# Mutations in a minibinder against a Bacteroidota nuclear pore complex subunit

Target, a nuclear pore complex subunit from Bacteroidota (possibly a single domain): MGPLHIAPTVKTPEIVFQAEDQRLVLSGRSIPENAVDFYRPILDWAQGIPEDFKLTVQVQLEYFNTSSSKCLLDLFKRLEQSQSLEVQWYFDADDEDMLEAGEDYDHIVNVPFKFVEIDPEA

Starting minibinder: RRRRRRRRRRRRRRRLIERILRYFEIKEEELDRIFDEVEEFQQEFERNDDLTPEELELFEEINHAFIQFFLIARLYYSEQEGREGRRRRRR

Structure prediction before any mutation:
């Protein structure tokens, strides 16, 4: 797998492929001014995933807008081609909206989801 | 019990959105145009750092509603395509 690392900004998440752990991590806020341009390198990177490559995708977004939601759907749809993929969807315990969004993606895409509740008092 | 109540609410919302799409005969390409306008609207608000706390809260509630509508509508149209494909194969 090729490298992927996008530094966070106030409007865009950090994207990190941790090759040693076979793990892609998305974290922070996703309100890019051009979501298509922001997510394009991530989608291009995902096209290079071998069919039998085990990948864990950790989605740790605090917030995302509608344009980002479309790009995330595109990403998960592209990941459906991998038989050894899991999405771990993180949500704050009091954030029902984030949980519901993850549940909607899980219903739409043919990728296993695990939901990880974040305790804010940790 | 709390998870069971959330599941029922989610199913009711899905059925409502499906009824809206069917009743108004919204086609997938019309939905795409609507969401292009939603994205432009959101970008204008996201560029404006002078929003009040009340405006930010309302904007975030609207954002969630649009995301939910978008995802459920995508599922609806994918299920319609699947049903149409099966009908053609049943000749």
């Amino acid at each position: 797998m090729g490298p992927l690392h996008i530094a966070p900004t106030v409007k865009t998440p950090e994207i990190v492929f941790q090759a040693e752990d076979q793990r892609l991590v998305l974290s922070g806020r996703s309100i890019p001014e051009n979501a298509v341009d922001f997510y394009r390198p991530i989608l291009d990177w995902a096209q290079g995933i071998p069919e039998d490559f085990k990948l864990t995708v950790q989605v740790q977004l605090e917030y995302f807008n509608t344009s980002s939601s479309k790009c995330l759907l595109d990403l998960f749809k592209r990941l459906e081609q991998s038989q050894s993929l899991e999405v771990q969807w993180y949500f704050d315990a009091d954030d029902e909206d984030m949980l519901e969004a993850g549940e909607d993606y899980d219903h739409i895409v043919n990728v296993p989801f695990k939901f990880v509740e974040i305790d804010p008092e940790a | 019990r709390r998870r069971r109540r959330r599941r029922r609410r989610r199913r009711r919302r899905r059925r409502l959105i499906e009824r809206i799409l069917r009743y108004f005969e919204i086609k997938e390409e019309e939905l795409d145009r609507i969401f292009d306008e939603v994205e432009e609207f959101q970008q204008e608000f996201e560029r404006n750092d002078d929003l009040t706390p009340e405006e930010l809260e309302l904007f975030e509630e609207i954002n969630h509603a649009f995301i939910q509508f978008f995802l459920i509508a995508r599922l609806y149209y994918s299920e319609q395509e699947g049903r149409e494909g099966r009908r053609r194969r049943r000749r």

All structures and binding changes here are computational predictions, not measurements.

## Helix 3 and the flanking contacts

The first mutant changes the starting binder by R to K at position 14, D to L at 32 and H to Q at 64. On this prediction, binding would be much weaker. K14 loses a hydrogen bond to target H107, Q64 trades one to target E100 for one to the target F64 backbone, and position 32 stays out of contact. The starting design remains the current lead, and mutations carry forward only when they improve on it.

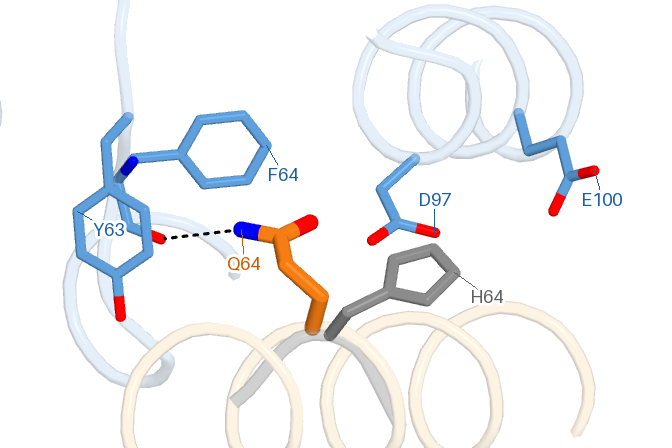
H to Q at position 64 (old side chain gray, new orange), with target Y63, F64, D97 and E100 in blue. The close-ups each come from a single predicted structure, whose polar contacts are dashed; a bond that most other predictions lack is treated as absent in the text.

Should R to Q at position 9, Q to S at 43 and L to H at 71 be made, recognition is predicted to continue roughly unaltered. Polar links to target E96 and E33 disappear, suggesting they are dispensable, while H71 keeps the leucine's packing against target D104, Y105 and I108.

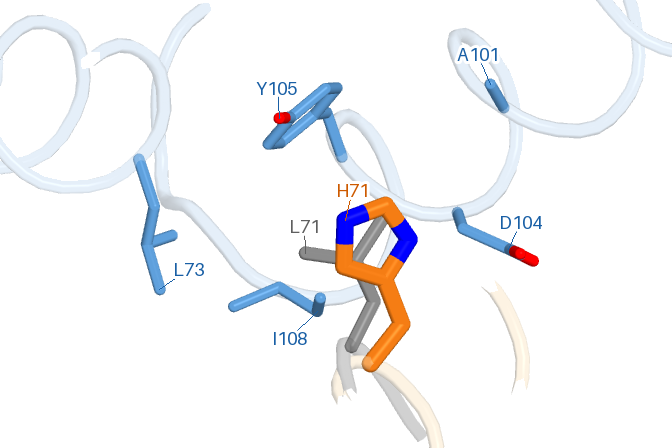
L to H at position 71, with target D104, Y105 and I108.

With R to K at position 13 and E to Q at 60, the modelled binder may well bind less avidly. Q60 still rests on target Y63, but the shorter K13 loses the salt bridge to target E100, a possible cause.

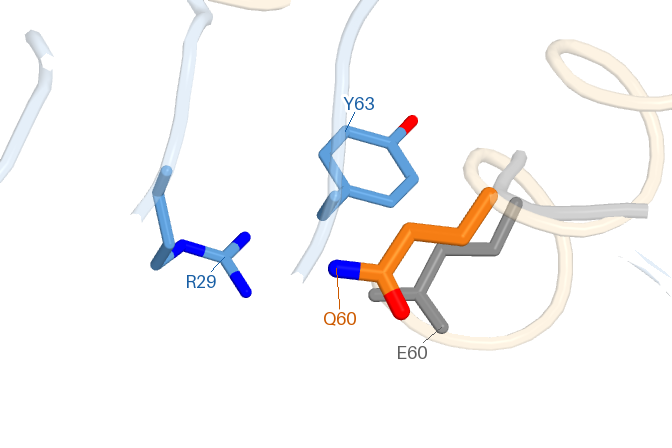
E to Q at position 60, with target R29 and Y63.

The mutant bearing N to E at position 63 and H to Y at 64 is predicted to greatly underperform the current lead. Hydrogen bonds to the target's F64 backbone and E100 are lost, and E63 puts a charge where a neutral amide could donate to the backbone.

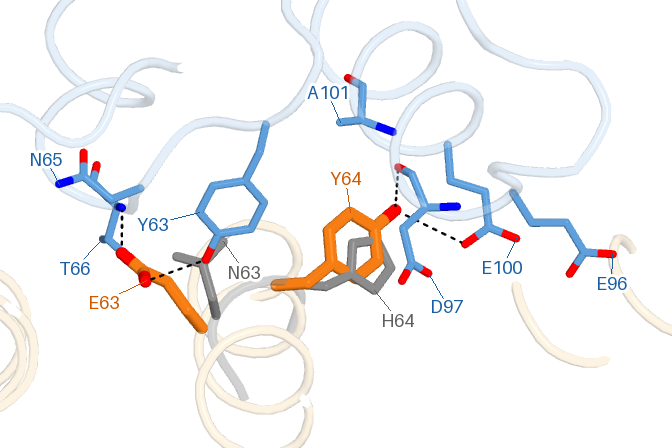
N to E at position 63 and H to Y at 64, with target Y63, T66, D97 and E100.

For R to Y at position 13 with N to L at 63, predicted binding is sharply down. Leucine cannot reproduce the asparagine's side-chain hydrogen bonds, nor tyrosine the salt bridge to target E100. The mutant cannot be placed reliably, so its contacts are unknown.

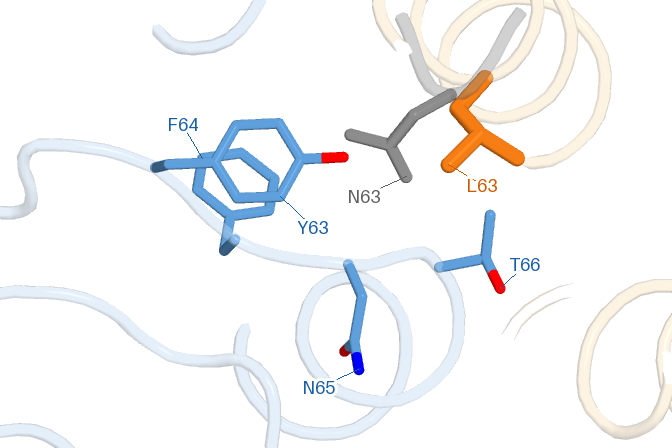
N to L at position 63, with target Y63, F64, N65 and T66.

## The target surface around T66 and K70

With R to L at position 9, F to L at 35 and Q to F at 68, the modelled complex seems more loosely bound. Position 35 shifts from target T66 to K70, and F68 meets target D104. Helix 1 loses salt bridges to target E96, E100 and E103, which may outweigh that packing.

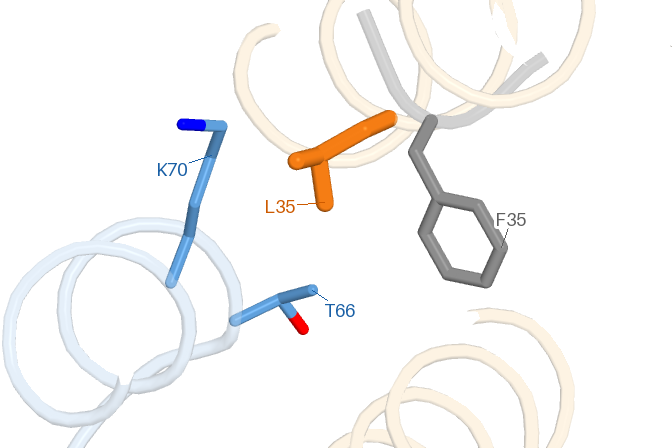
F to L at position 35, with target T66 and K70.

Changing Q to E at position 42, N to G at 63 and I to F at 67 would weaken predicted binding. E42 still bonds to target T66, and F67 reaches further, to target A101, D104 and Y105. These gains apparently cannot replace the hydrogen-bond network of binder N63.

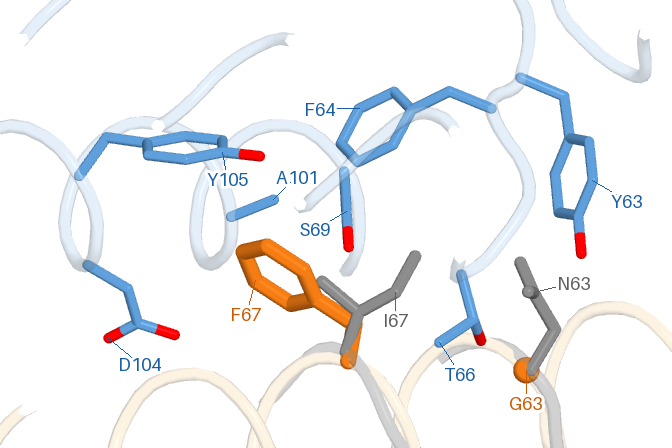
I to F at position 67 and N to G at 63, with target Y63, F64, T66 and Y105.

Should R to K at position 14, E to M at 39 and E to L at 46 be made, recognition is expected to deteriorate greatly. The three positions respectively lose polar links to target H107, K70 and N65, and both new hydrophobic side chains pack less than the glutamates they replace.

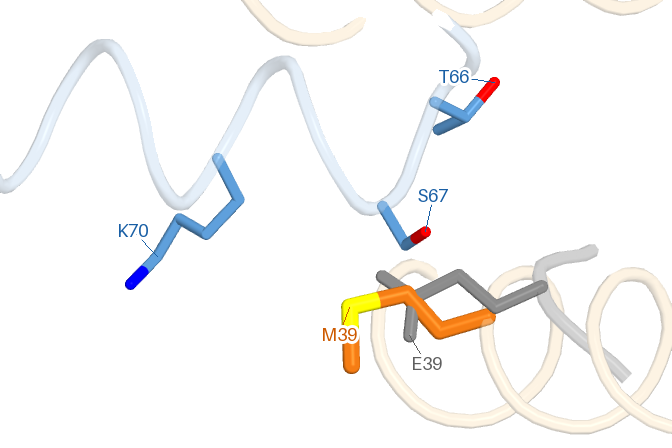
E to M at position 39, with target T66, S67 and K70.

With E to I at position 39 and H to Q at 64, the binder is predicted to bind less avidly. I39 preserves packing on target T66, S67 and K70 without the salt bridge, while Q64 again lacks the hydrogen bond to target E100.

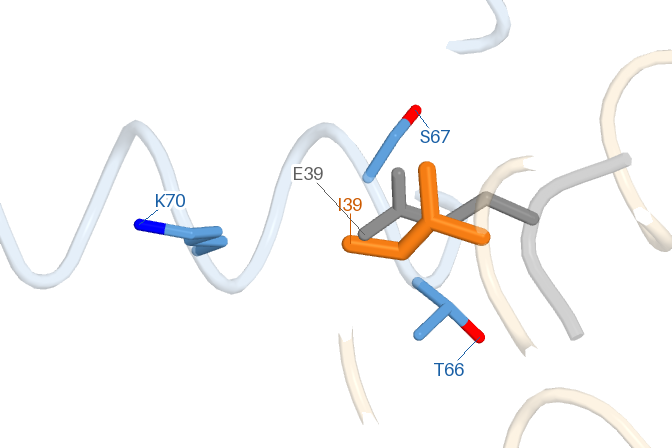
E to I at position 39, with target T66, S67 and K70.

The mutant bearing E to I at position 39 and R to E at 74 outperforms the current lead in predicted binding, and both mutations carry forward. I39 lies against target T66 and S67, giving up K70. E74 retains contact with target L73 and adds a salt bridge to target K77. An acid plausibly suits that lysine, although neither mutation is tested alone.

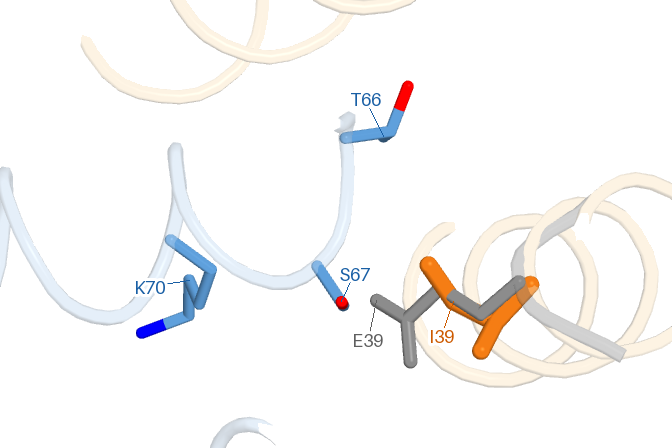
E to I at position 39, beside target T66, S67 and K70.

## Along helix 3, from target Y63 to K77

For Q to R at position 42 with E to M at 74, computed binding is far below that of the new lead. R42 bonds to target Y63 instead of T66, and M74 keeps target L73 but loses K77. Either change could be responsible.

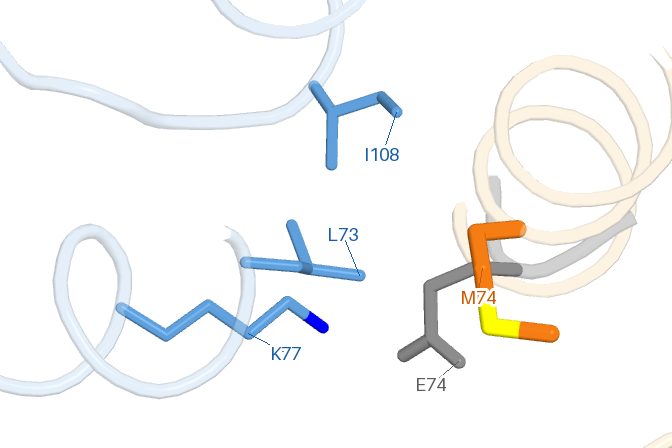
E to M at position 74, with target L73, K77 and I108.

With E to D at position 60 and H to Q at 64, the predicted complex seems looser. The shorter D60 exchanges the current lead's salt bridge to target R29 for a hydrogen bond to target Y63. Q64 once more misses target E100.

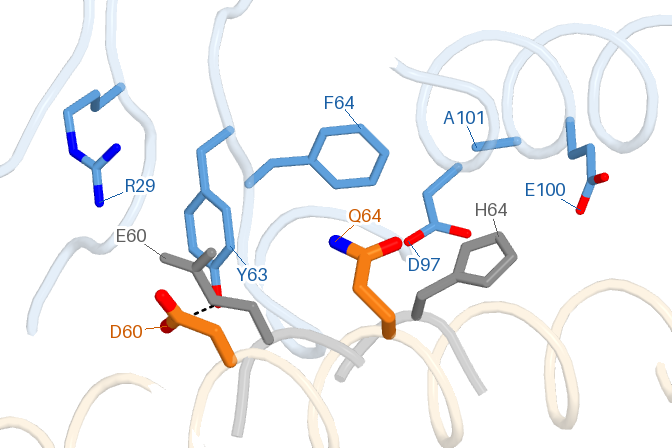
H to Q at position 64 and E to D at 60, with target R29, Y63, D97 and E100.

Changing L to I at position 71 and E to K at 74 would make little difference to predicted binding. I71 lets go of target L73 and I108, and K74 loses the bridge to target K77. The contacts do not explain this tolerance, which suggests the bridge is not essential.

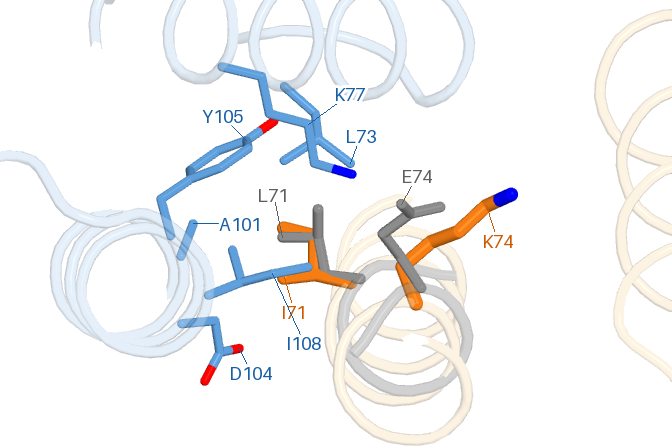
L to I at position 71 and E to K at 74, with target L73, K77, Y105 and I108.

Should R to N at position 14 and I to H at 67 be made, predicted recognition will deteriorate markedly. Position 14 only grazes target H107 either way. H67 bonds to target S69 and meets F64, A101 and Y105, but binder N63 loses its bond to the target T66 backbone. A polar ring may fit this partly hydrophobic site poorly.

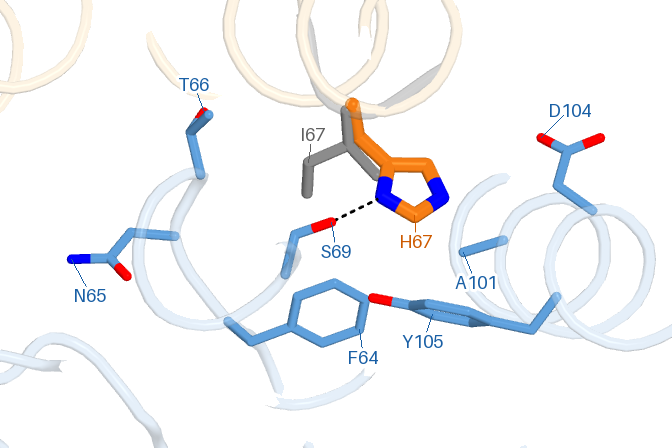
I to H at position 67, with target F64, S69, A101 and Y105.

## The edges near target E33 and I108

With F to Q at position 35 and R to H at 47, the binder is expected to bind much as before. Q35 largely withdraws from target T66 and K70. H47 replaces a salt bridge to target E33 with packing on target K11, I31 and E33 and a hydrogen bond to K11, perhaps balancing the losses.

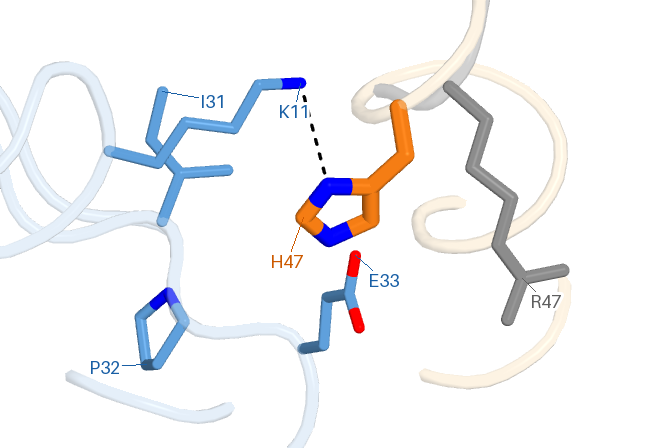
R to H at position 47, with target K11, I31 and E33.

The mutant bearing R to V at position 10, F to W at 66 and L to F at 71 is computed to underperform the current lead. W66 remains peripheral, and F71 keeps most of the leucine's packing. V10 touches target E100 but forfeits polar links to target E103 and H107, which may contribute.

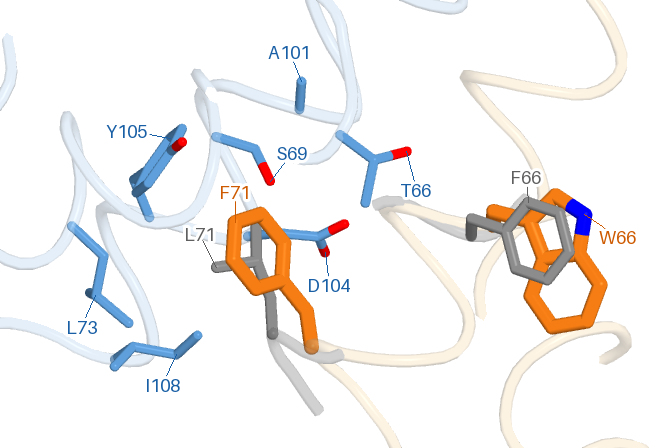
L to F at position 71 and F to W at 66, with target T66, D104, Y105 and I108.

For R to Y at position 47 with E to N at 60, predicted binding is essentially flat. Salt bridges to target E33 and R29 give way to hydrogen bonds, from Y47 to the target's I31 and E33 backbone and from N60 to target Y63, which may compensate.

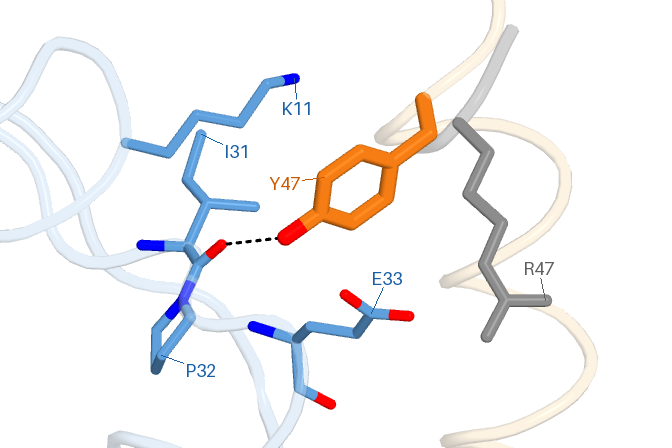
R to Y at position 47, with target K11, I31 and E33.

With R to K at position 14, F to V at 59 and S to Q at 78, the modelled complex seems more tightly bound, and all three are kept. Positions 14 and 59 make little contact before or after. Unlike serine, the longer Q78 hydrogen-bonds to the backbone of target I108, a residue that binder E74 now also touches. This is a plausible source of the gain, though not an isolated one.

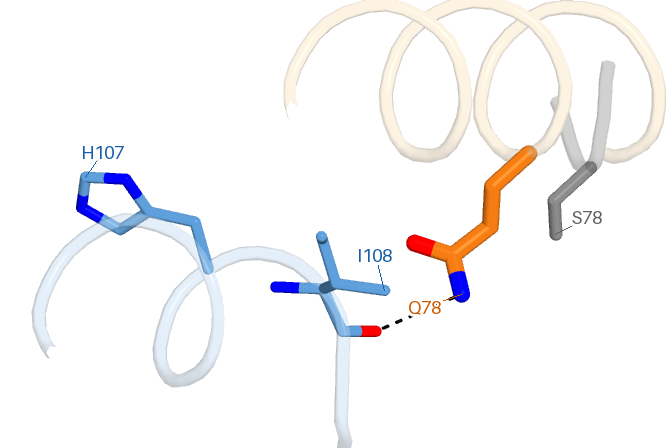
S to Q at position 78, with target H107 and I108.

## The whole interface

The best design carries K14, I39, V59, E74 and Q78. It is predicted to bind better than the starting design, with a confidently modelled interface.

Final sequence: RRRRRRRRRRRRRKRLIERILRYFEIKEEELDRIFDEVIEFQQEFERNDDLTPEELELVEEINHAFIQFFLIAELYYQEQEGREGRRRRRR

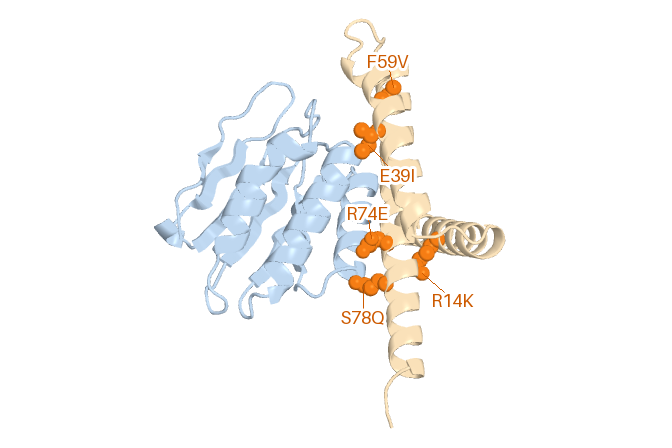
The final complex, with the target pale blue, the binder pale orange and side chains differing from the start as orange spheres.

Because every mutant combines several changes, preferences at single positions are inferences. The predictions favor a binder centred on helix 3, with N63 hydrogen-bonding along target Y63 to T66 and H64 engaging target D97 and E100. They favor aliphatic I67 against target F64, and a side chain at 71 that packs on target D104 and Y105.

Around this core, they favor binder Q42 and E46 bonding to target T66 and N65, and helix 1 arginines facing the target's acidic helix. They also favor I39 together with E74, and a hydrogen-bonding side chain at 78 long enough to reach the target I108 backbone. Binder positions 35, 47 and 71 appear more tolerant. The predictions disfavor replacing N63 or H64, placing a ring at 67, or making 39 and 46 hydrophobic together.